# Redesigning a nanobody against a helix-turn-helix regulator

The target is a helix-turn-helix transcriptional regulator from Pseudomonadota, possibly a single domain of it.

Target sequence: MRTRAPSAATVKLLAALLQQPQAYRYGYELMKTTGLESGTLYPILARLLERNFLQAEWRPAREEGRPPRHAYRLTNTGAAYAAEHAAPKSRARPTKQKTRPA

Starting nanobody, numbered sequentially: QVQLQESGGGLVQPGGSLRLSCAASGSTSIIEETGWYRQPPGKQREWVATIPLIGSPAYADSVKGRFAISRDNAKNTVYLQMNDLKPEDTAVYYCNAILGDRDSWGQGTQVTVSS

Backbone model:
């Protein structure tokens, strides 16, 4: 029964995207942040795109004269899914952990 | 290291078609995007089309509707189908692969569109 349980690699990716849910991220940046190789990362990105949890867009390159680069961002639906499955509480182990206004 | 080899160029009449191939070898698992650029005689290299690993390709305005980029992942090969070719499409066509913060280039293949 795998109705709602994403893989550990998927959780890593969703957690990385949740750090800045409004930002478009390039695949290279997501590999660096998650530690996932392209052979693991890109199939997950494809599945999240299929499920409409991600959207992709060609974004201007930061360097002048280079073509636009393909970048990814959570949709509203994807952000809700990520918050449910990849928020810190899904990885929390501490017995006495209080969330405080820091 | 990623090495790119283009092929499929040649001489074609206006209105004709060609299909270019870009075969990648080496550490191909790190390629994020593959694309085509062209350098017309006496002009600067200009972007033509790019295909990401995931999602839809992008095209320069001058080739939209006439060119189609596609990929065969099993062969590590990206194709550029060029239809309705015009004399202004005459150029050396280069394959480019984006590898994170750097890229790799092929050596180019000549396309000549002439009567």
């Amino acid at each position: 029964m795998r109705t709602r349980a994403p893989s550990a690699a998927t959780v890593k990716l969703l957690a990385a995207l949740l750090q800045q849910p409004q930002a478009y991220r390039y695949g290279y940046e997501l590999m660096k942040t998650t530690g996932l190789e392209s052979g693991t990362l890109y199939p997950i990105l494809a599945r999240l795109l299929e499920r409409n949890f991600l959207q992709a867009e060609w974004r201007p390159a930061r360097e002048e004269g280079r073509p636009p680069r393909h970048a990814y961002r959570l949709t509203n639906t994807g952000a809700a899914y990520a918050a449910e499955h990849a928020a810190p509480k899904s990885r929390a182990r501490p017995t006495k952990q209080k969330t405080r206004p820091a | 290291q990623v090495q790119l080899q283009e092929s499929g160029g040649g001489l074609v009449q206006p209105g004709g078609s060609l299909r270019l191939s870009c075969a990648a070898s080496g550490s191909t698992s790190i390629i994020e995007e593959t694309g085509w650029y062209r350098q017309p005689p006496g002009k600067q290299r200009e972007w033509v089309a790019t295909i990401p690993l995931i999602g839809s390709p992008a095209y320069a305005d001058s080739v939209k509707g006439r060119f189609a980029i596609s990929r065969d992942n099993a062969k590590n090969t990206v194709y550029l189908q060029m239809n309705d070719l015009k004399p202004e499409d005459t150029a050396v066509y280069y394959c480019n692969a984006i590898l994170g913060d750097r890229d790799s280039w092929g050596q180019g293949t000549q396309v000549t569109v002439s009567s």

All structures and outcomes here come from comparing computer predictions, and none is measured.

## Step 1

What does P57S/A58Y, in the binder's CDR2, do to the starting design?

Prediction: The modelled interface deteriorates. Neither version docks convincingly, so contacts cannot explain the difference.

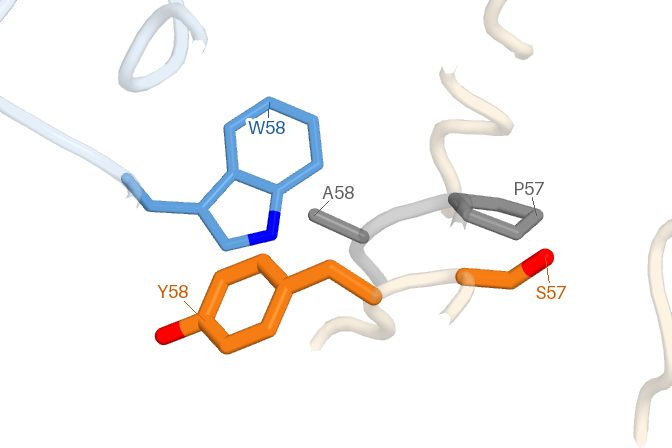
P57S/A58Y near target Trp58, with old side chains gray, new ones orange and target residues blue. The close-ups each come from a single predicted structure, whose polar contacts are dashed; a bond that most other predictions lack is treated as absent in the text.

## Step 2

How does the starting design respond to S56W/P57R in CDR2?

Prediction: It is less likely to bind, by the model. These bulkier side chains leave the binder's placement unresolved, with no contacts to interpret.

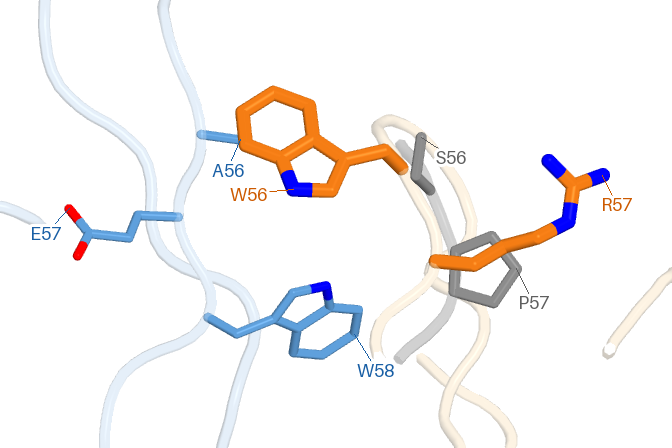
S56W/P57R near target Ala56, Glu57 and Trp58.

## Step 3

What follows from E32D/T50V, in CDR1 and CDR2?

Prediction: The modelled interface improves, and both replacements are kept. A defined pose emerges, with binder Asp32 against target Tyr28 and binder Val50 against target Trp58 and Pro67. Valine swaps threonine's hydroxyl for a methyl, which plausibly suits those rings, though the shorter acid may contribute too.

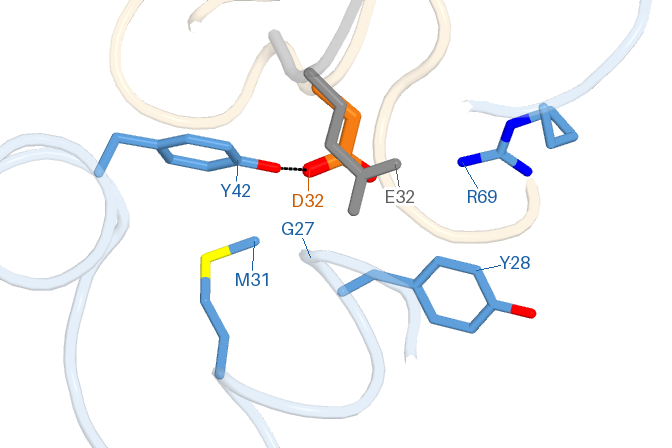
E32D near target Tyr28, Met31, Tyr42 and Arg69.

## Step 4

How does the new best design fare with D32R/P52L/S56K, across CDR1 and CDR2?

Prediction: Binding is predicted to weaken sharply. The pose becomes uncertain, whereas binder Asp32 previously met target Tyr28, binder Pro52 lay against target Trp58 and His70, and binder Ser56 made a backbone hydrogen bond to target Trp58. Added positive charge may suit this arginine-bearing surface poorly.

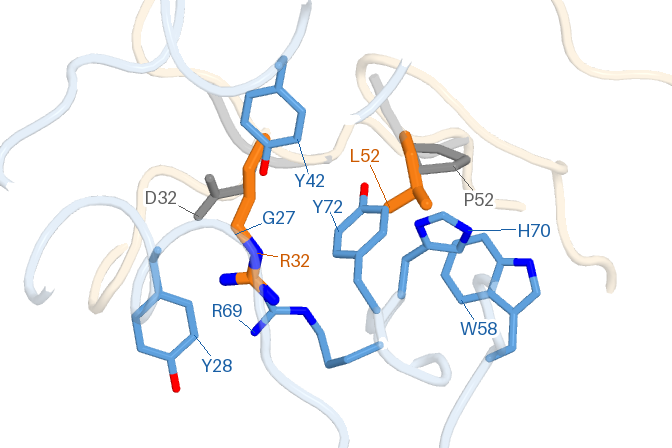
D32R/P52L laid onto the earlier pose, near target Tyr28, Trp58, Arg69 and His70.

## Step 5

What is the effect of D32L/I98G, in CDR1 and CDR3?

Prediction: The design is less likely to bind, by the model, and has no reliable placement. Leucine removes the charge beside target Tyr28, while glycine removes the side chain resting on target Arg69. Either loss could matter.

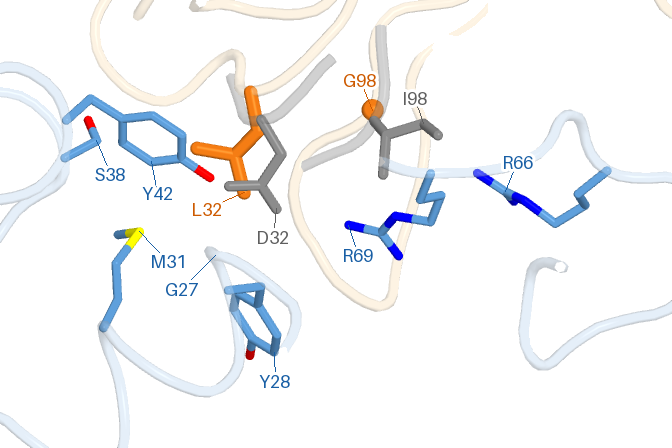
D32L/I98G near target Tyr28, Arg66 and Arg69.

## Step 6

What happens with I54T/D103A, in CDR2 and CDR3?

Prediction: The modelled interface deteriorates greatly, leaving no trustworthy pose. Binder Ile54 had covered Tyr42, Ala46 and Leu49 on a target helix, and threonine is smaller and more polar. Alanine cannot reproduce the salt bridge from binder Asp103 to target Arg66.

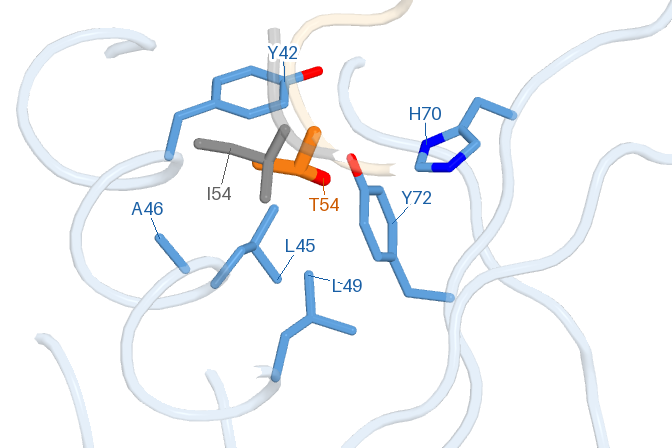
I54T laid onto the earlier pose, near target Tyr42, Ala46 and Leu49.

## Step 7

How does I54K/A58Y, in CDR2, compare with the best design so far?

Prediction: It is far less likely to bind, by the model. Docking becomes uncertain. Lysine would bring charge into the hydrophobic patch that binder Ile54 occupied, and tyrosine might crowd target Trp58 where a small alanine sat.

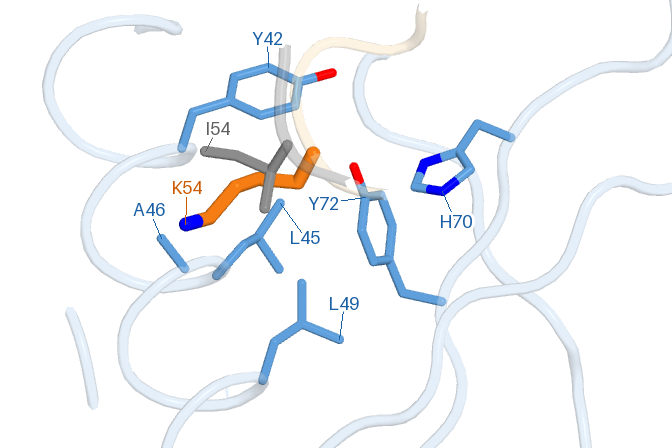
I54K laid onto the earlier pose, near target Tyr42, Ala46 and Leu49.

## Step 8

What comes of A58S/I98V/G100E, across CDR2 and CDR3?

Prediction: The combination is predicted to weaken binding substantially, and the pose dissolves. Serine adds polarity beside target Trp58, and valine offers less surface to target Arg69. Binder Gly100 only grazed target Tyr28 and Arg69, but its flexibility may matter.

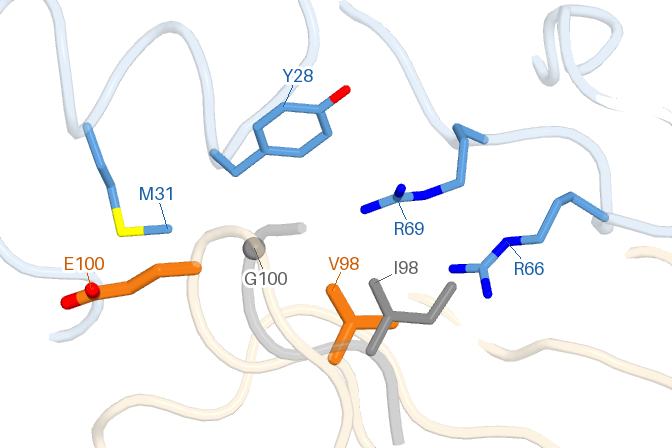
I98V/G100E near target Tyr28, Arg66 and Arg69.

## Step 9

What does I30L/L53K/L99E, with one replacement in each CDR, do?

Prediction: The modelled interface improves greatly, and all three are carried forward. Binder Leu30 settles against target Tyr28 and Met31, where isoleucine had no lasting contact. Binder Lys53 still lies along target Tyr42, while its polar tip allows a new hydrogen bond to target Ser38. Binder Glu99 just brushes target Tyr28. The new packing and hydrogen bond are plausible contributors, though neither is isolated.

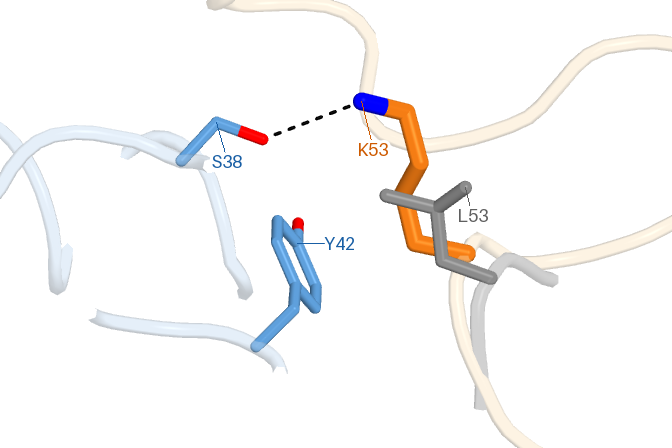
L53K beside target Ser38 and Tyr42.

## Step 10

How does this design respond to S56Q/G100Y, in CDR2 and CDR3?

Prediction: Binding is predicted to weaken. Binder Gln56 retains the backbone hydrogen bond to target Trp58. Binder Tyr100 leans on target Tyr28 but loses glycine's backbone hydrogen bond to target Arg69, possibly an unfavorable exchange.

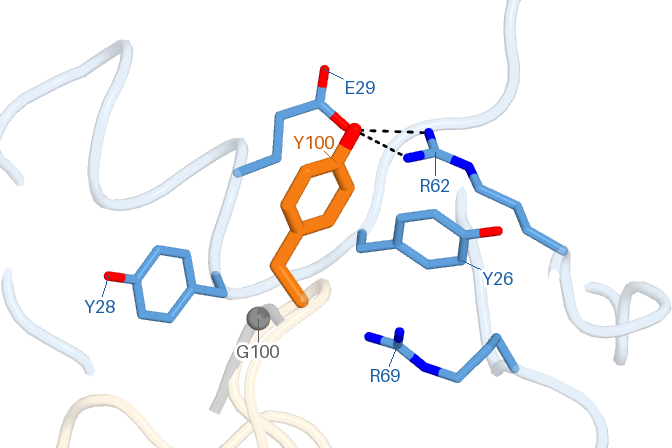
G100Y near target Tyr26, Tyr28 and Arg69.

## Step 11

What follows from L30F/D103S, in CDR1 and CDR3?

Prediction: The binder is less likely to bind, by the model. Its Phe30 keeps target Tyr28 and Met31 and also reaches target Lys32, but its neutral Ser103 gives up the salt bridge to target Arg66. Hydrogen bonds from binder Tyr37 to target Arg66 and binder Lys53 to target Ser38 also vanish. These polar losses may outweigh the extra packing.

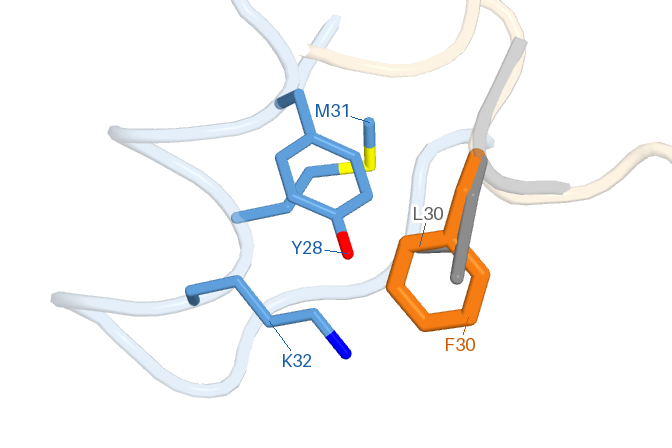
L30F beside target Tyr28, Met31 and Lys32.

## Step 12

What is the effect of S29T/P52K/I54P, across CDR1 and CDR2?

Prediction: The modelled interface deteriorates severely, with no dependable pose. Binder Ser29 had a backbone hydrogen bond to target Ser38, and binder Pro52 met target Trp58 and His70. Binder Ile54 had filled the patch of target Tyr42, Leu45, Ala46, Leu49 and Tyr72. Moving a proline could both reshape CDR2 and underfill that patch.

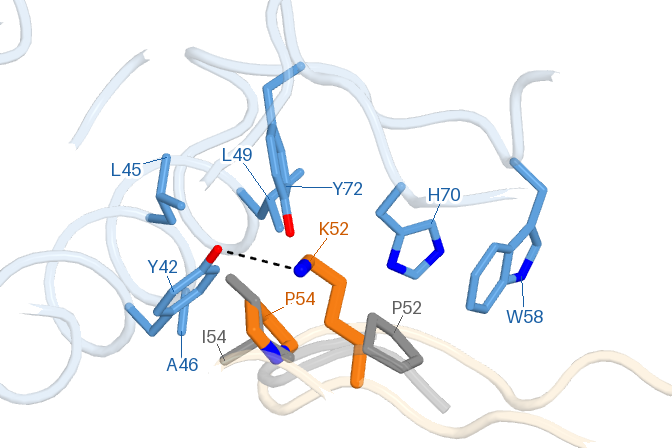
P52K/I54P near target Tyr42, Leu49, Trp58 and His70.

## Step 13

How does V50T/A58K, in CDR2, fare?

Prediction: It is predicted to weaken binding. Binder Thr50 keeps target Trp58 but loses target Pro67, while binder Lys58 adds target Pro68 to alanine's contact with target Trp58. The binder's framework residues Tyr37 and Trp47 both let go of target Arg66. This hints that nonpolar side chains seat the target's loop better.

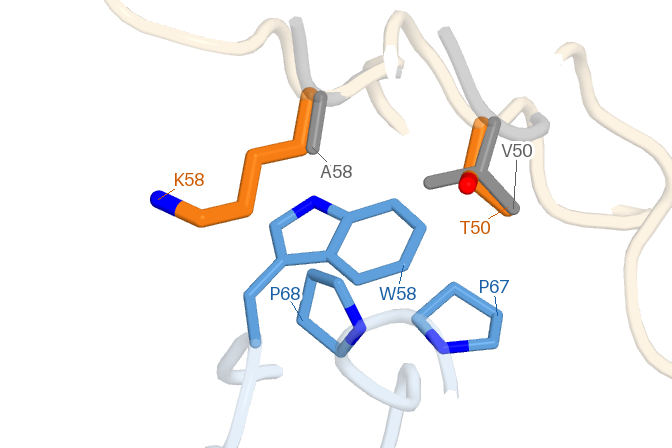
V50T/A58K beside target Trp58, Pro67 and Pro68.

## Step 14

What happens with D32S/I54L, in CDR1 and CDR2?

Prediction: The design is much less likely to bind, by the model. Binder Asp32 had a salt bridge to target Arg69 and a hydrogen bond to the backbone of target Tyr28, and serine makes neither. Binder Leu30 loses its packing, and binder Gly100 its hydrogen bond. Binder Leu54 keeps most of the hydrophobic patch, losing target Tyr72 but gaining a backbone hydrogen bond to target His70. The missing acid therefore seems the likelier cause.

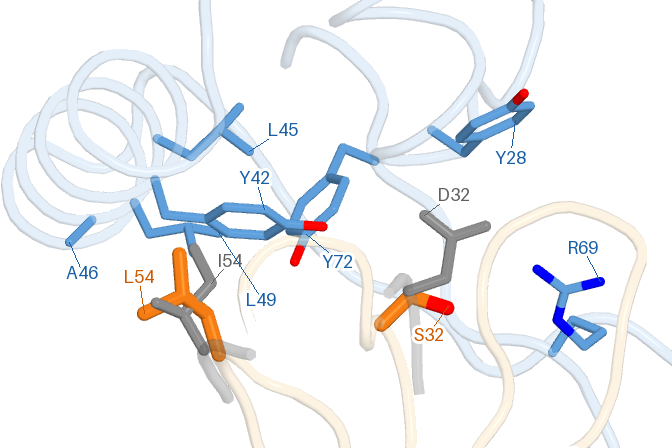
D32S/I54L near target Tyr28, Tyr42, Arg69 and Tyr72.

## Step 15

What does S29G/A58I, in CDR1 and CDR2, do?

Prediction: The pair is predicted to strengthen binding and joins the best design so far. Binder Ile58 spans target Trp58 and Pro68, as lysine did, but without a charge. Binder Gly29 gives up the backbone hydrogen bond to target Ser38, while binder Glu99 now rests on target Tyr28. Added nonpolar packing may explain the gain, although glycine could also let CDR1 adjust.

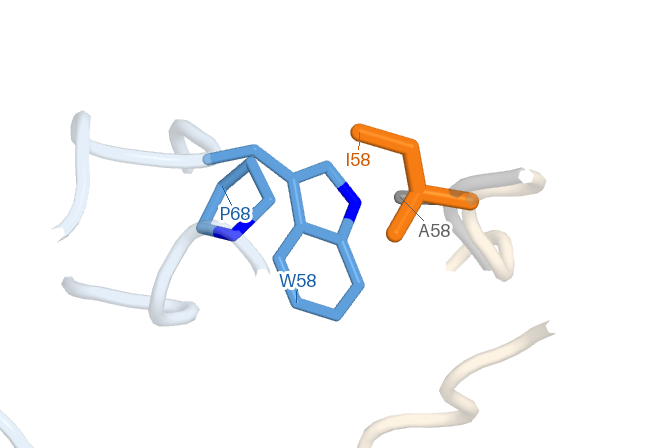
A58I beside target Trp58 and Pro68.

## Step 16

How does the updated design respond to P57T/I98L, in CDR2 and CDR3?

Prediction: Its modelled interface deteriorates markedly, and placement becomes uncertain. Binder Pro57 only skimmed target Trp58, and binder Ile98 lay against target Arg69. Proline's rigidity or isoleucine's branching may support the loops in ways contacts do not show.

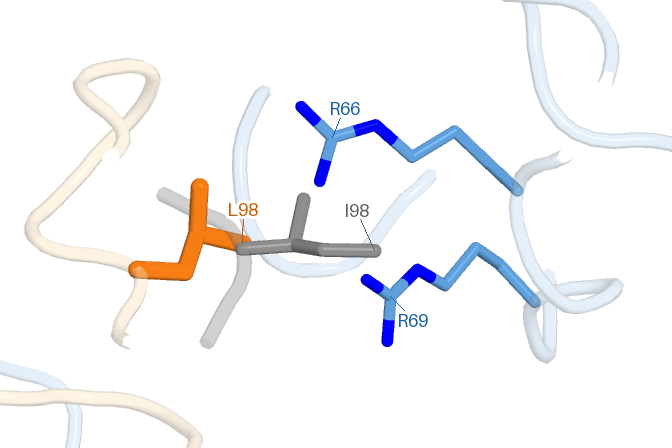
I98L near target Arg66 and Arg69.

## Step 17

What comes of G29N/S56Y, in CDR1 and CDR2?

Prediction: The modelled interface is about as good as before, so neither replacement is adopted. Binder Asn29 hydrogen-bonds to target Ser38, which glycine hardly touched, and binder Tyr56 preserves the backbone bond to target Trp58. The new bonds may merely replace bonds to water.

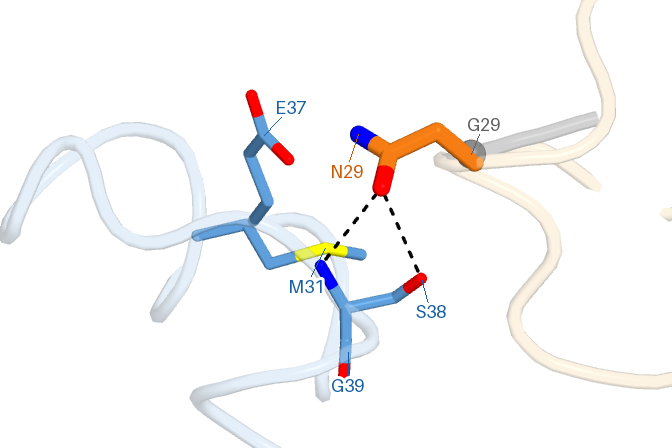
G29N near target Met31, Glu37, Ser38 and Gly39.

## Step 18

What is the effect of G29A/P52R/I98L, across all three CDRs?

Prediction: Binding is predicted to weaken greatly. Binder Arg52 still meets target Trp58 and His70, but binder Ala29 has no lasting contact and binder Leu98 scarcely reaches target Arg69. Binder Leu30 loses its packing, and binder Asp32 trades its hydrogen bond to target Tyr28 for one to target Ser38. New framework contacts with target Gly65 and Arg66 suggest a shifted, poorer fit.

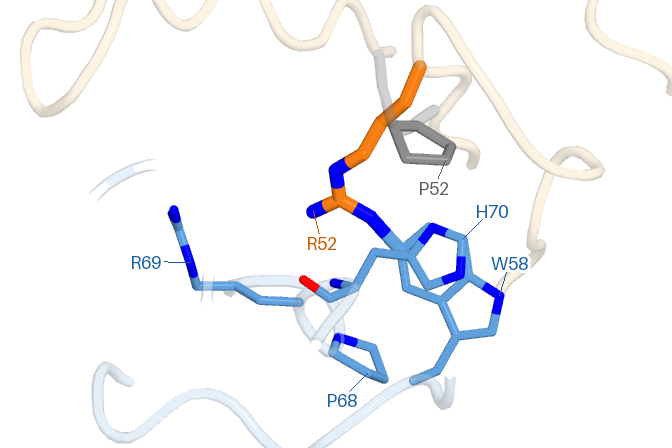
P52R near target Trp58, Pro68, Arg69 and His70.

## What this target wants from a binder

The best design overall comes from step 15 and carries S29G/I30L/E32D/T50V/L53K/A58I/L99E. It has a confidently modelled interface and is far more likely to bind than the start, by the model.

Final sequence: QVQLQESGGGLVQPGGSLRLSCAASGSTGLIDETGWYRQPPGKQREWVAVIPKIGSPIYADSVKGRFAISRDNAKNTVYLQMNDLKPEDTAVYYCNAIEGDRDSWGQGTQVTVSS

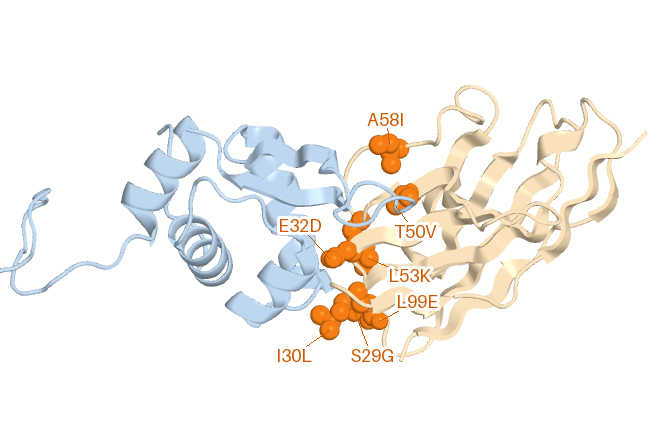
The final complex, with the target pale blue, the binder pale orange and side chains that differ from the start as orange spheres.

Because replacements came in groups, individual preferences are inferences. The predictions favor acids facing the target's arginines: binder Asp32 and Glu33 at Arg69, and binder Asp103 at Arg66, which the binder's Tyr37 and Trp47 also hold.

They favor nonpolar side chains on the target's hydrophobic patches: binder Ile54 among Tyr42, Leu45, Ala46, Leu49 and Tyr72; binder Val50, Pro52 and Ile58 around Trp58; and binder Leu30 on Tyr28 and Met31. Binder Lys53 suits target Tyr42 and Ser38 with its long chain and polar tip, while binder Ile98 and Gly100 support the contact with target Arg69.

Binder positions 29 and 56 appear more tolerant. The predictions argue against removing the acids at binder positions 32 and 103, placing polar residues at 54, or replacing the binder's Pro52, Pro57, Ile98 or Gly100.